Nanobody mutations against a HigA family antidote protein

The target is a HigA family addiction module antidote protein from Acidaminococcus.

Target sequence: MSNTIVYEDGTAFHPGSYLEDLLDDWQMTPAQFAHKLGKPLETVDQLLAGEIPVDLELASKLEEATEISAAAWLNLQFMFDEKVEAHKK

Starting nanobody sequence: EVQLLESGGGEVQPGGSLRLSCAASGFTFEDLGMSWYRQAPGKQREWVSIIGQFGYTYYAESVKGRFTISRDNAKNTLYLQMSSLRAEDTAVYYCAKFAVDGRRFEEYWGQGTLVTVKP

Predicted structure:
């Protein structure tokens, strides 16, 4: 699954796309981030690929690792889900 | 300029109710997700509740079933209805908004309103 879906009226960005930008800015590998996050590398790879949602537990871990609030991560997930849902027919 | 102004805090007895308000200006309120956070003295700030642009809501487990987040887009106001209040709910409550510009995002915070649940 892609962490970005392009529609005619806009783009849906999975929270993983924001994490990708953060890791790029930090020059941090997914493996290094998995250690910081306290999760398996597979979880980070899935998140970066947009294959798993950010739930409450993951949002809390992301806050600790990134200093971006859990609410912000959940909002990113909400916006992605709402955009995707709006384009299902 | 983004402004978030919380109000409605005060002292209440255990089991009581309060309704917090957050007046928003400087942005298109209805296009954004909004949230409540709280910070008790000497503790880390914790999220409380979140409401999405289209009305989806989530709650921290500690407040689920007792607090209700809502929004009134006509008044540019976010609400938190708190009931069955407990001593551990004593905190400064903050309204926050989440803004996205492409692949960048920012959070904006209000000044907070104090809720005290007396023993």
């Amino acid at each position: 699954m892609s962490n970005t879906i392009v529609y005619e009226d806009g783009t849906a960005f999975h929270p993983g796309s924001y994490l990708e930008d953060l890791l790029d800015d930090w020059q941090m590998t997914p493996a290094q981030f998995a250690h910081k996050l306290g999760k398996p590398l597979e979880t980070v790879d899935q998140l970066l690929a947009g294959e798993i949602p950010v739930d409450l537990e993951l949002a809390s871990k992301l806050e600790e690792a990134t200093e971006i609030s859990a609410a912000a991560w959940l909002n990113l997930q909400f916006m992605f889900d709402e955009k995707v849902e709006a384009h299902k027919k | 300029e983004v402004q978030l102004l919380e109000s409605g805090g005060g002292e209440v007895q255990p089991g009581g109710s309060l309704r917090l308000s957050c007046a928003a200006s400087g942005f298109t309120f209805e296009d954004l997700g909004m949230s409540w956070y709280r910070q008790a003295p000497g503790k880390q700030r914790e999220w409380v509740s979140i409401i999405g642009q289209f009305g989806y809501t989530y709650y921290a487990e500690s407040v689920k079933g007792r607090f209700t987040i809502s929004r009134d887009n006509a008044k540019n106001t976010l609400y938190l209805q708190m009931s069955s209040l407990r001593a551990e709910d004593t905190a400064v409550y903050y309204c926050a908004k989440f803004a996205v510009d492409g692949r960048r995002f920012e959070e904006y915070w209000g000044q907070g309103t104090l809720v005290t649940v007396k023993p």

The site is mostly helical. It includes the target's Y18 and L22, the acidic D21, D24 and D25, a loop carrying I68 and S69, and a helical stretch from A71 to H87. Numbering is sequential along each chain and follows no antibody scheme.

All structures and binding effects described here are computed, not measured. Each step mutates the incumbent, the best design so far, and is compared with it.

Q: In the binder's CDR3, F98 lies against the target's A72, N75, L76 and M79, while R103 touches F13, hydrogen-bonds to the S17 backbone and forms a salt bridge with D21. What do F98L and R103F do together?

A: Predicted binding is about unchanged, and the starting design stays. The variant has no reliable pose, so contacts cannot explain why giving up the arginine's charge makes so little difference.

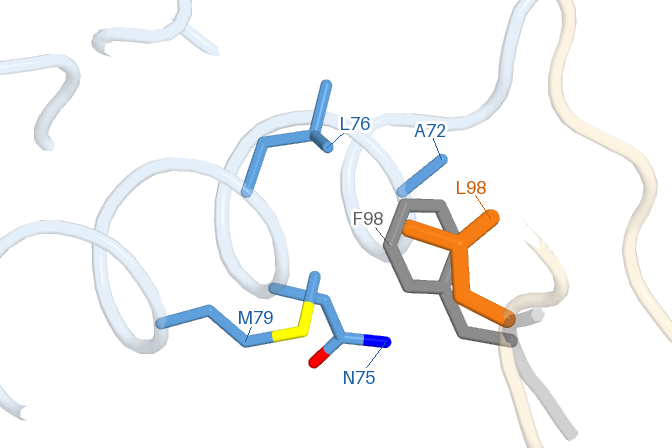
F98L beside the target's A72, N75, L76 and M79, with the old side chain gray, the new one orange and target residues blue. Only one of the repeated predictions is pictured each time, with dashes for its possible hydrogen bonds; some don't hold up in repeat predictions, and the text doesn't count them.

Q: The binder's Y58, in CDR2, rests on the target's F78. How does Y58I fare?

A: It brings neither a predicted gain nor a loss, and is set aside. Where the isoleucine sits is uncertain, but a branched hydrocarbon seems to offer no advantage over the ring.

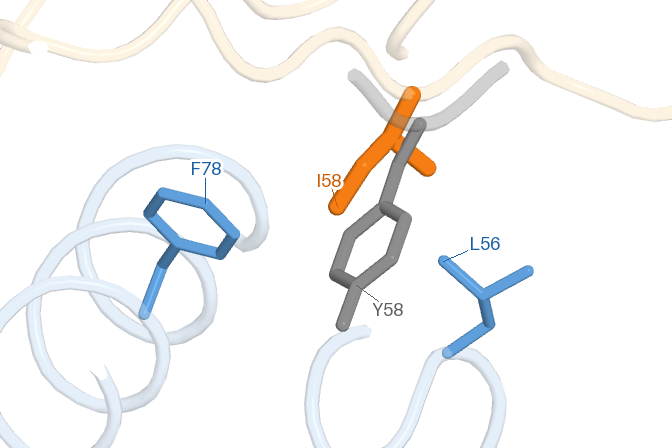
Y58I with the target's L56 and F78.

Q: Nearby, the binder's Y56 touches the target's F78 and E82. What happens when Y56Q and Y58A replace both tyrosines that meet F78?

A: The prediction again stays level, and the incumbent remains. This variant cannot be placed with confidence, and the effects of its two mutations cannot be separated.

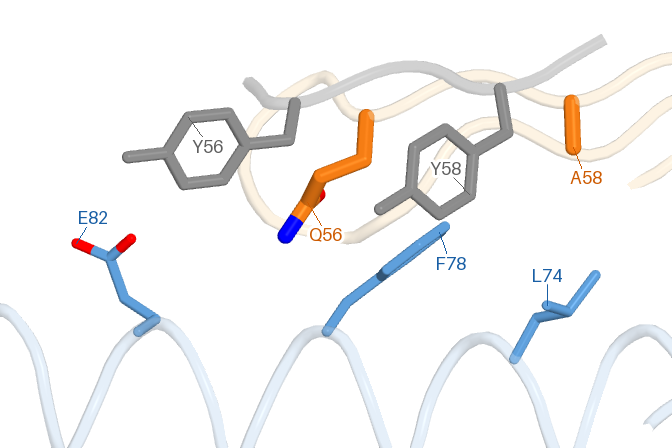
Y56Q and Y58A with the target's L74, F78 and E82.

Q: In CDR2, G52 only grazes the target's E82, while F54 lies against it and hydrogen-bonds to it through the binder's backbone. What follows from G52K with F54H?

A: The pair gives a predicted loss and is dropped. No dependable pose emerges. A lysine in place of glycine might crowd the loop, or histidine might replace phenylalanine poorly.

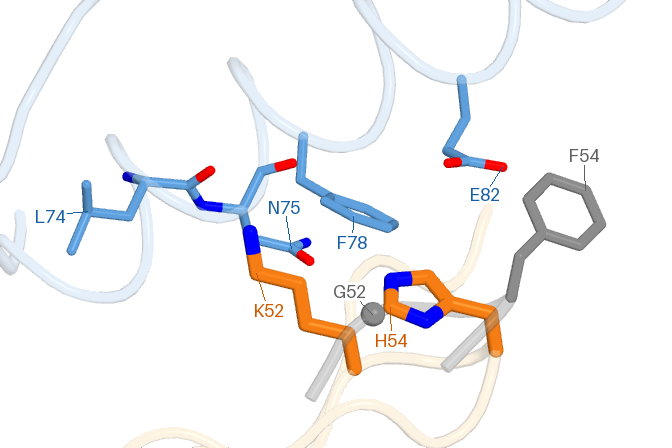
F54H and G52K near the target's L74, N75, F78 and E82.

Q: Y58E puts an acidic side chain where the binder's tyrosine meets the target's F78. How does it compare?

A: This is a large predicted gain, and the variant becomes the incumbent. E58 still touches F78, but the pose shifts. The binder's F54 now reaches K83 and A86, and its G55 backbone hydrogen-bonds to E82. In the framework, Y37 loses its hydrogen bond to the target's S69, and W47 leaves L56 and L74. The benefit probably comes from CDR2 settling better along the helix, since the glutamate makes no salt bridge to the target.

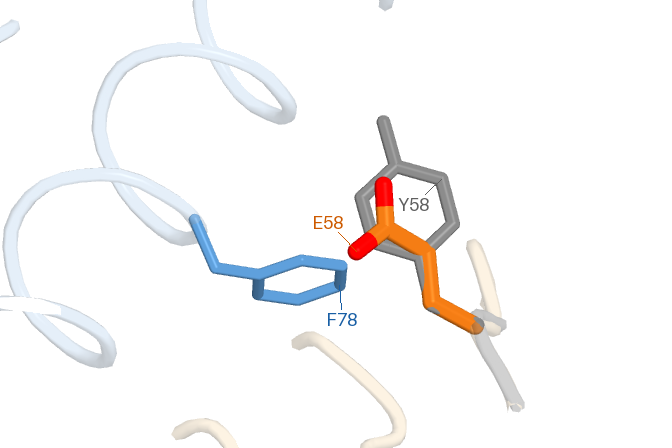
Y58E beside the target's F78, with the old binder laid onto the new pose.

Q: In this pose, F105 of CDR3 sits among the target's Y18, I68 and L76. What does adding a hydroxyl through F105Y do?

A: A predicted loss results, so phenylalanine stays. The tyrosine touches A72 and L76 but leaves Y18 and I68. Elsewhere, the binder's Y56 loses A86 and its F98 loses A72. A polar tip likely fits poorly in this mostly hydrophobic patch.

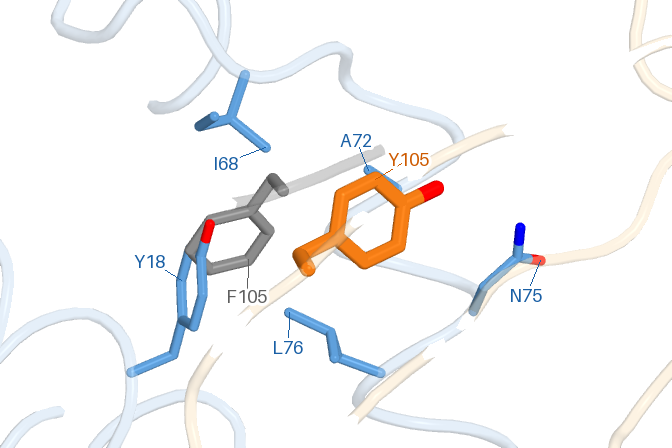
F105Y among the target's Y18, I68, A72, N75 and L76.

Q: The binder's Y56 now lies along the target's E82, E85 and A86, with a backbone hydrogen bond to E82. What is the effect of Y56D?

A: The predicted loss is large, and the mutation is discarded. The pose is uncertain, but aspartate plausibly sacrifices the ring's packing while bringing negative charge near two glutamates.

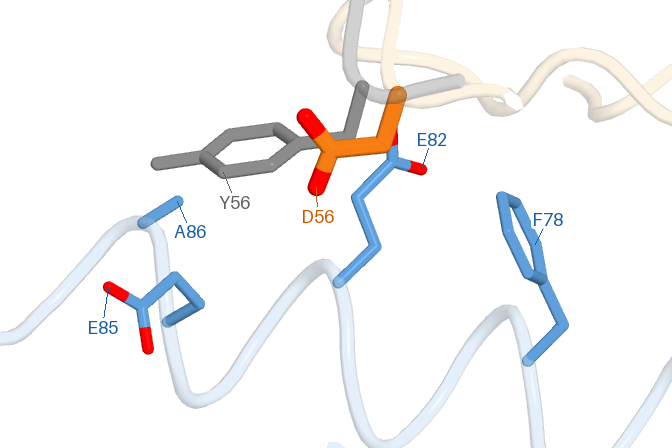
Y56D with the target's F78, E82, E85 and A86.

Q: Y56R puts a positive side chain in place of the same tyrosine, beside the target's E82, E85 and A86. How does it fare?

A: It too is a predicted loss, though a smaller one, and Y56 stays. Arginine keeps the backbone bond and touches F78 and E82, but not E85 or A86. The binder's R103 gains a salt bridge to D24 and stops packing against D25, and its F105 reaches A72. Complementary charge apparently cannot replace a ring lying along the helix.

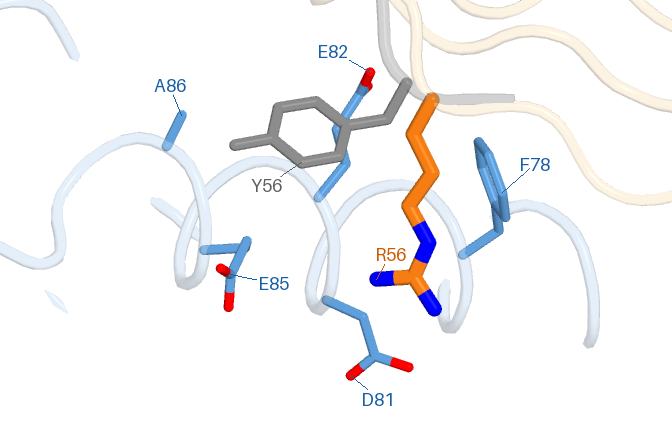
Y56R with the target's F78, D81, E82, E85 and A86.

Q: I50 and E58 of CDR2 both contact the target's F78. What happens when I50V and E58A shorten them?

A: Together they cause a large predicted loss, and neither is kept. There is no trustworthy pose to inspect. Thinner packing around F78 is a reasonable guess, though this step alone cannot apportion the effect.

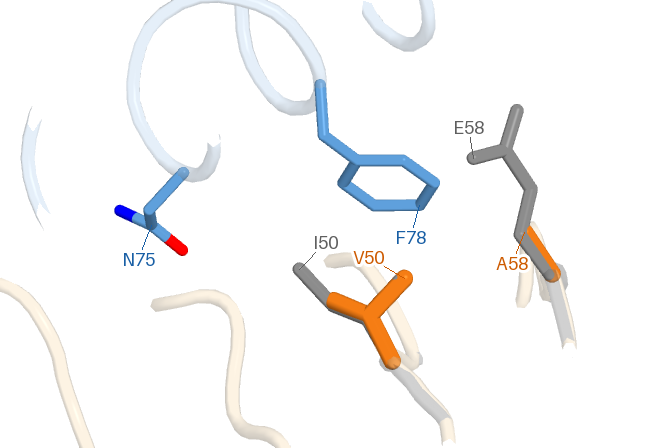
I50V and E58A near the target's N75 and F78, with the variant laid onto the earlier design's pose.

Q: The binder's F54 covers the target's E82, K83 and A86, and its backbone bonds to E82. What does the small, polar replacement F54T do?

A: It produces a large predicted loss, and F54 is retained. Threonine keeps the backbone bond and adds a side-chain hydrogen bond to E82, but abandons K83 and A86. The binder's G55 and Y56 lose their backbone bonds to E82, Y56 trades A86 for F78, and F105 picks up A72. The ring probably holds the loop where its backbone can grip E82.

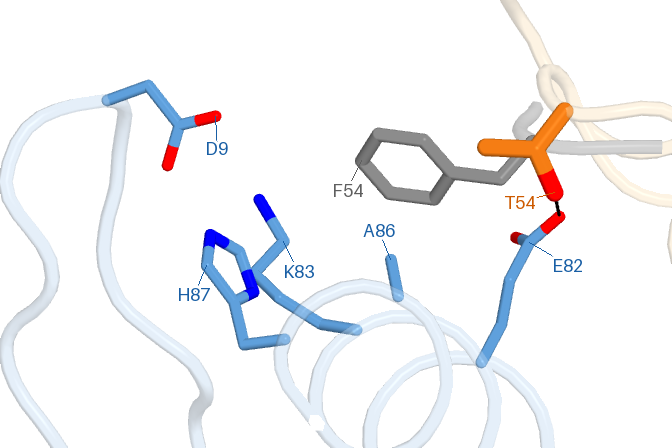
F54T with the target's D9, E82, K83, A86 and H87.

Q: E58N swaps the binder's glutamate, which rests on the target's F78, for a shorter neutral amide. What is the result?

A: Predicted binding is essentially the same, and E58 stays. Asparagine only brushes F78, suggesting that neither negative charge nor close packing is essential at this position.

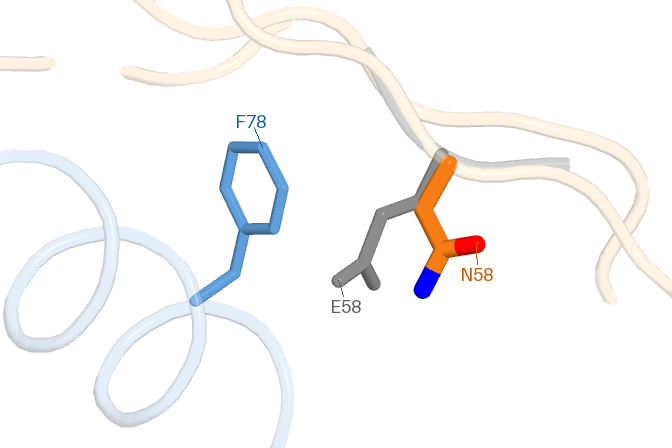
E58N beside the target's F78.

Q: F98 of CDR3 now sits against the target's A71, A72 and N75. How does F98Y compare?

A: The step ends in a large predicted loss and is not kept. Tyrosine touches and hydrogen-bonds to N75 but leaves both alanines. Among other shifts, the binder's R103 loses its salt bridge to D25 and its Y56 loses A86. Accommodating the hydroxyl seems to displace the ring and disturb distant contacts.

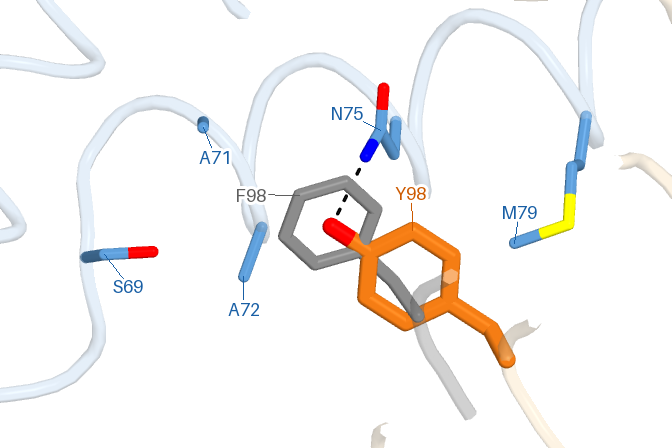
F98Y with the target's S69, A71, A72, N75 and M79.

Q: What does E58A do alone, trimming the binder's glutamate beside the target's F78 to a methyl group?

A: It gives a predicted loss, leaving the incumbent in place. Alanine still touches F78, while the binder's I50 gains N75 and its R103 stops packing against D25. These contacts explain little, but the tolerance of asparagine suggests that polarity helps here. The deeper loss with I50V included implies that shortening I50 also costs something, at least alongside A58.

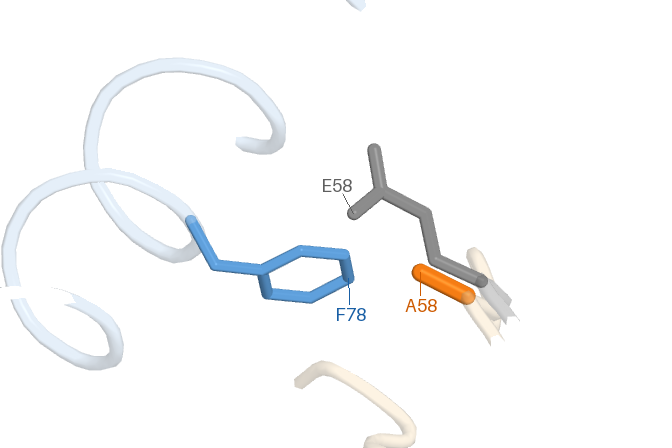
E58A beside the target's F78.

Q: The binder's E58 touches the target's F78, and its R103 lies against D25 in a salt bridge. What comes of E58V with R103H?

A: A large predicted loss follows, and both are dropped. The variant's placement is unresolved. Lost polarity at position 58 and a lost salt bridge could each contribute.

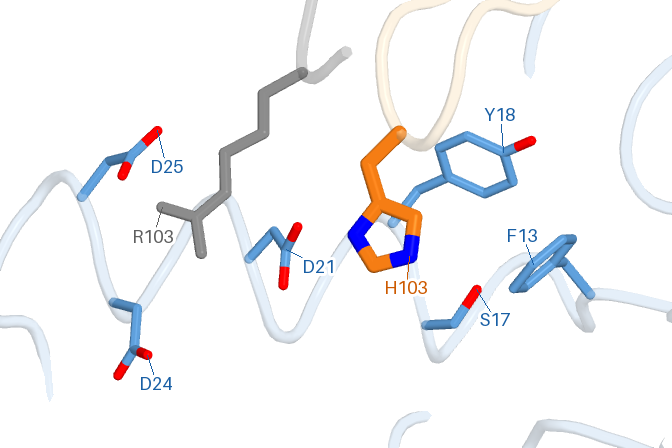
R103H with the target's F13, S17, Y18, D21, D24 and D25.

Q: G33, in CDR1, makes no steady contact with the target. What does adding a methyl group through G33A do?

A: It yields a predicted gain, and A33 joins E58 in the incumbent. The alanine nestles against the target's F78 and M79, and the binder's F105 now reaches L22. The methyl likely fills a small hydrophobic gap and may also stiffen the backbone.

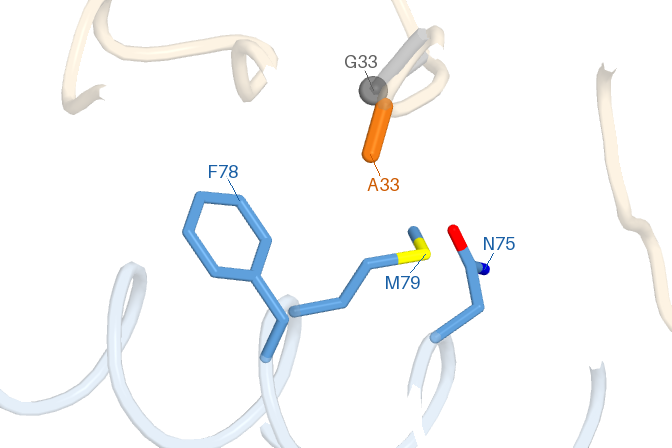
G33A with the target's N75, F78 and M79.

Q: The binder's F105 now contacts the target's Y18, L22, I68, W73 and L76. How does the smaller F105V fare?

A: There is no clear predicted change, and F105 stays. Valine keeps only I68, so the contacts do not explain the tie. Taken with the tyrosine result, it suggests that being nonpolar matters more here than being large.

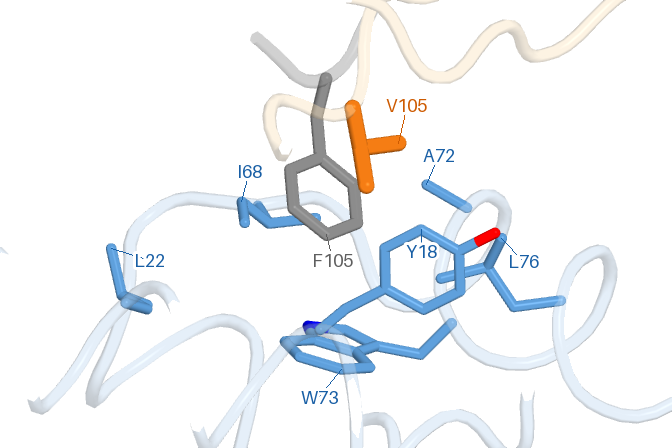
F105V among the target's Y18, L22, I68, A72, W73 and L76.

Q: D31 and L32 of CDR1 each make only glancing contact with the target's M79. What do D31M and L32E do together?

A: The pair brings a predicted gain and is carried forward. Neither new residue touches the target steadily, and the binder's F105 loses W73, so the contacts offer no explanation. An effect on loop shape is possible, and neither mutation can be credited alone.

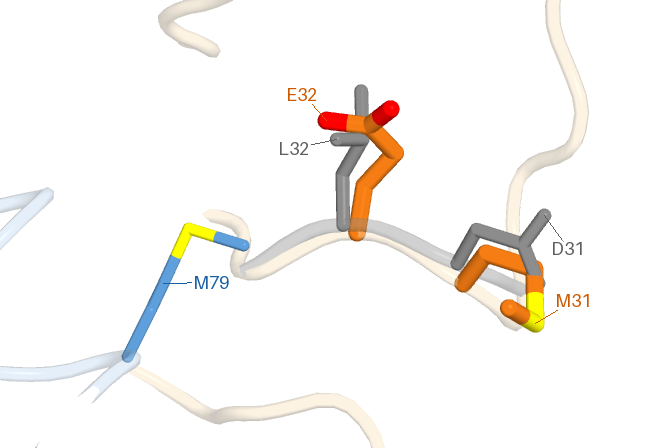
D31M and L32E near the target's M79.

The best design overall carries D31M, L32E, G33A and Y58E. It shows a large predicted gain over the start, and its interface is modelled with confidence.

Final nanobody sequence: EVQLLESGGGEVQPGGSLRLSCAASGFTFEMEAMSWYRQAPGKQREWVSIIGQFGYTEYAESVKGRFTISRDNAKNTLYLQMSSLRAEDTAVYYCAKFAVDGRRFEEYWGQGTLVTVKP

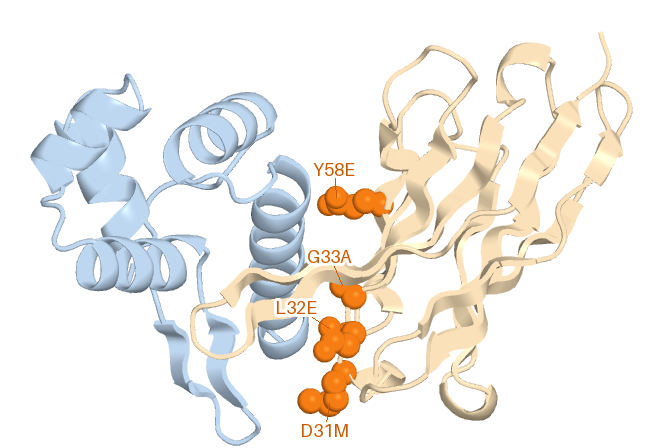
The whole final complex, with the target pale blue, the binder pale orange and side chains that differ from the start as orange spheres.

The predictions favor a binder whose CDR2 backbone, from Q53 through Y56, hydrogen-bonds to the target's E82, with aromatic rings at 54 and 56 lying along the helix toward A86. Around the target's F78, they favor alanine over glycine at binder position 33, probably isoleucine at 50, and a medium-sized polar residue such as glutamate or asparagine at 58. The binder's M31 and E32 are favored as a pair, for unclear reasons.

In CDR3, the predictions favor phenylalanine at 98, against the target's A71, A72 and N75, and a nonpolar residue at 105, where valine does about as well as phenylalanine. In the final model, the binder's R103 forms salt bridges with the target's D21, D24 and D25, its E107 bonds to S69, and its Y37 and V100 touch A71 and Y18 respectively, though no step isolates their worth.

The predictions argue against adding a hydroxyl at binder positions 98 or 105, putting aspartate or arginine at 56, and shrinking 54 to threonine or 58 to alanine. At both 54 and 98, a new hydrogen bond comes with lost packing and a large predicted loss, so the fit of those rings appears to be worth more than an extra polar contact.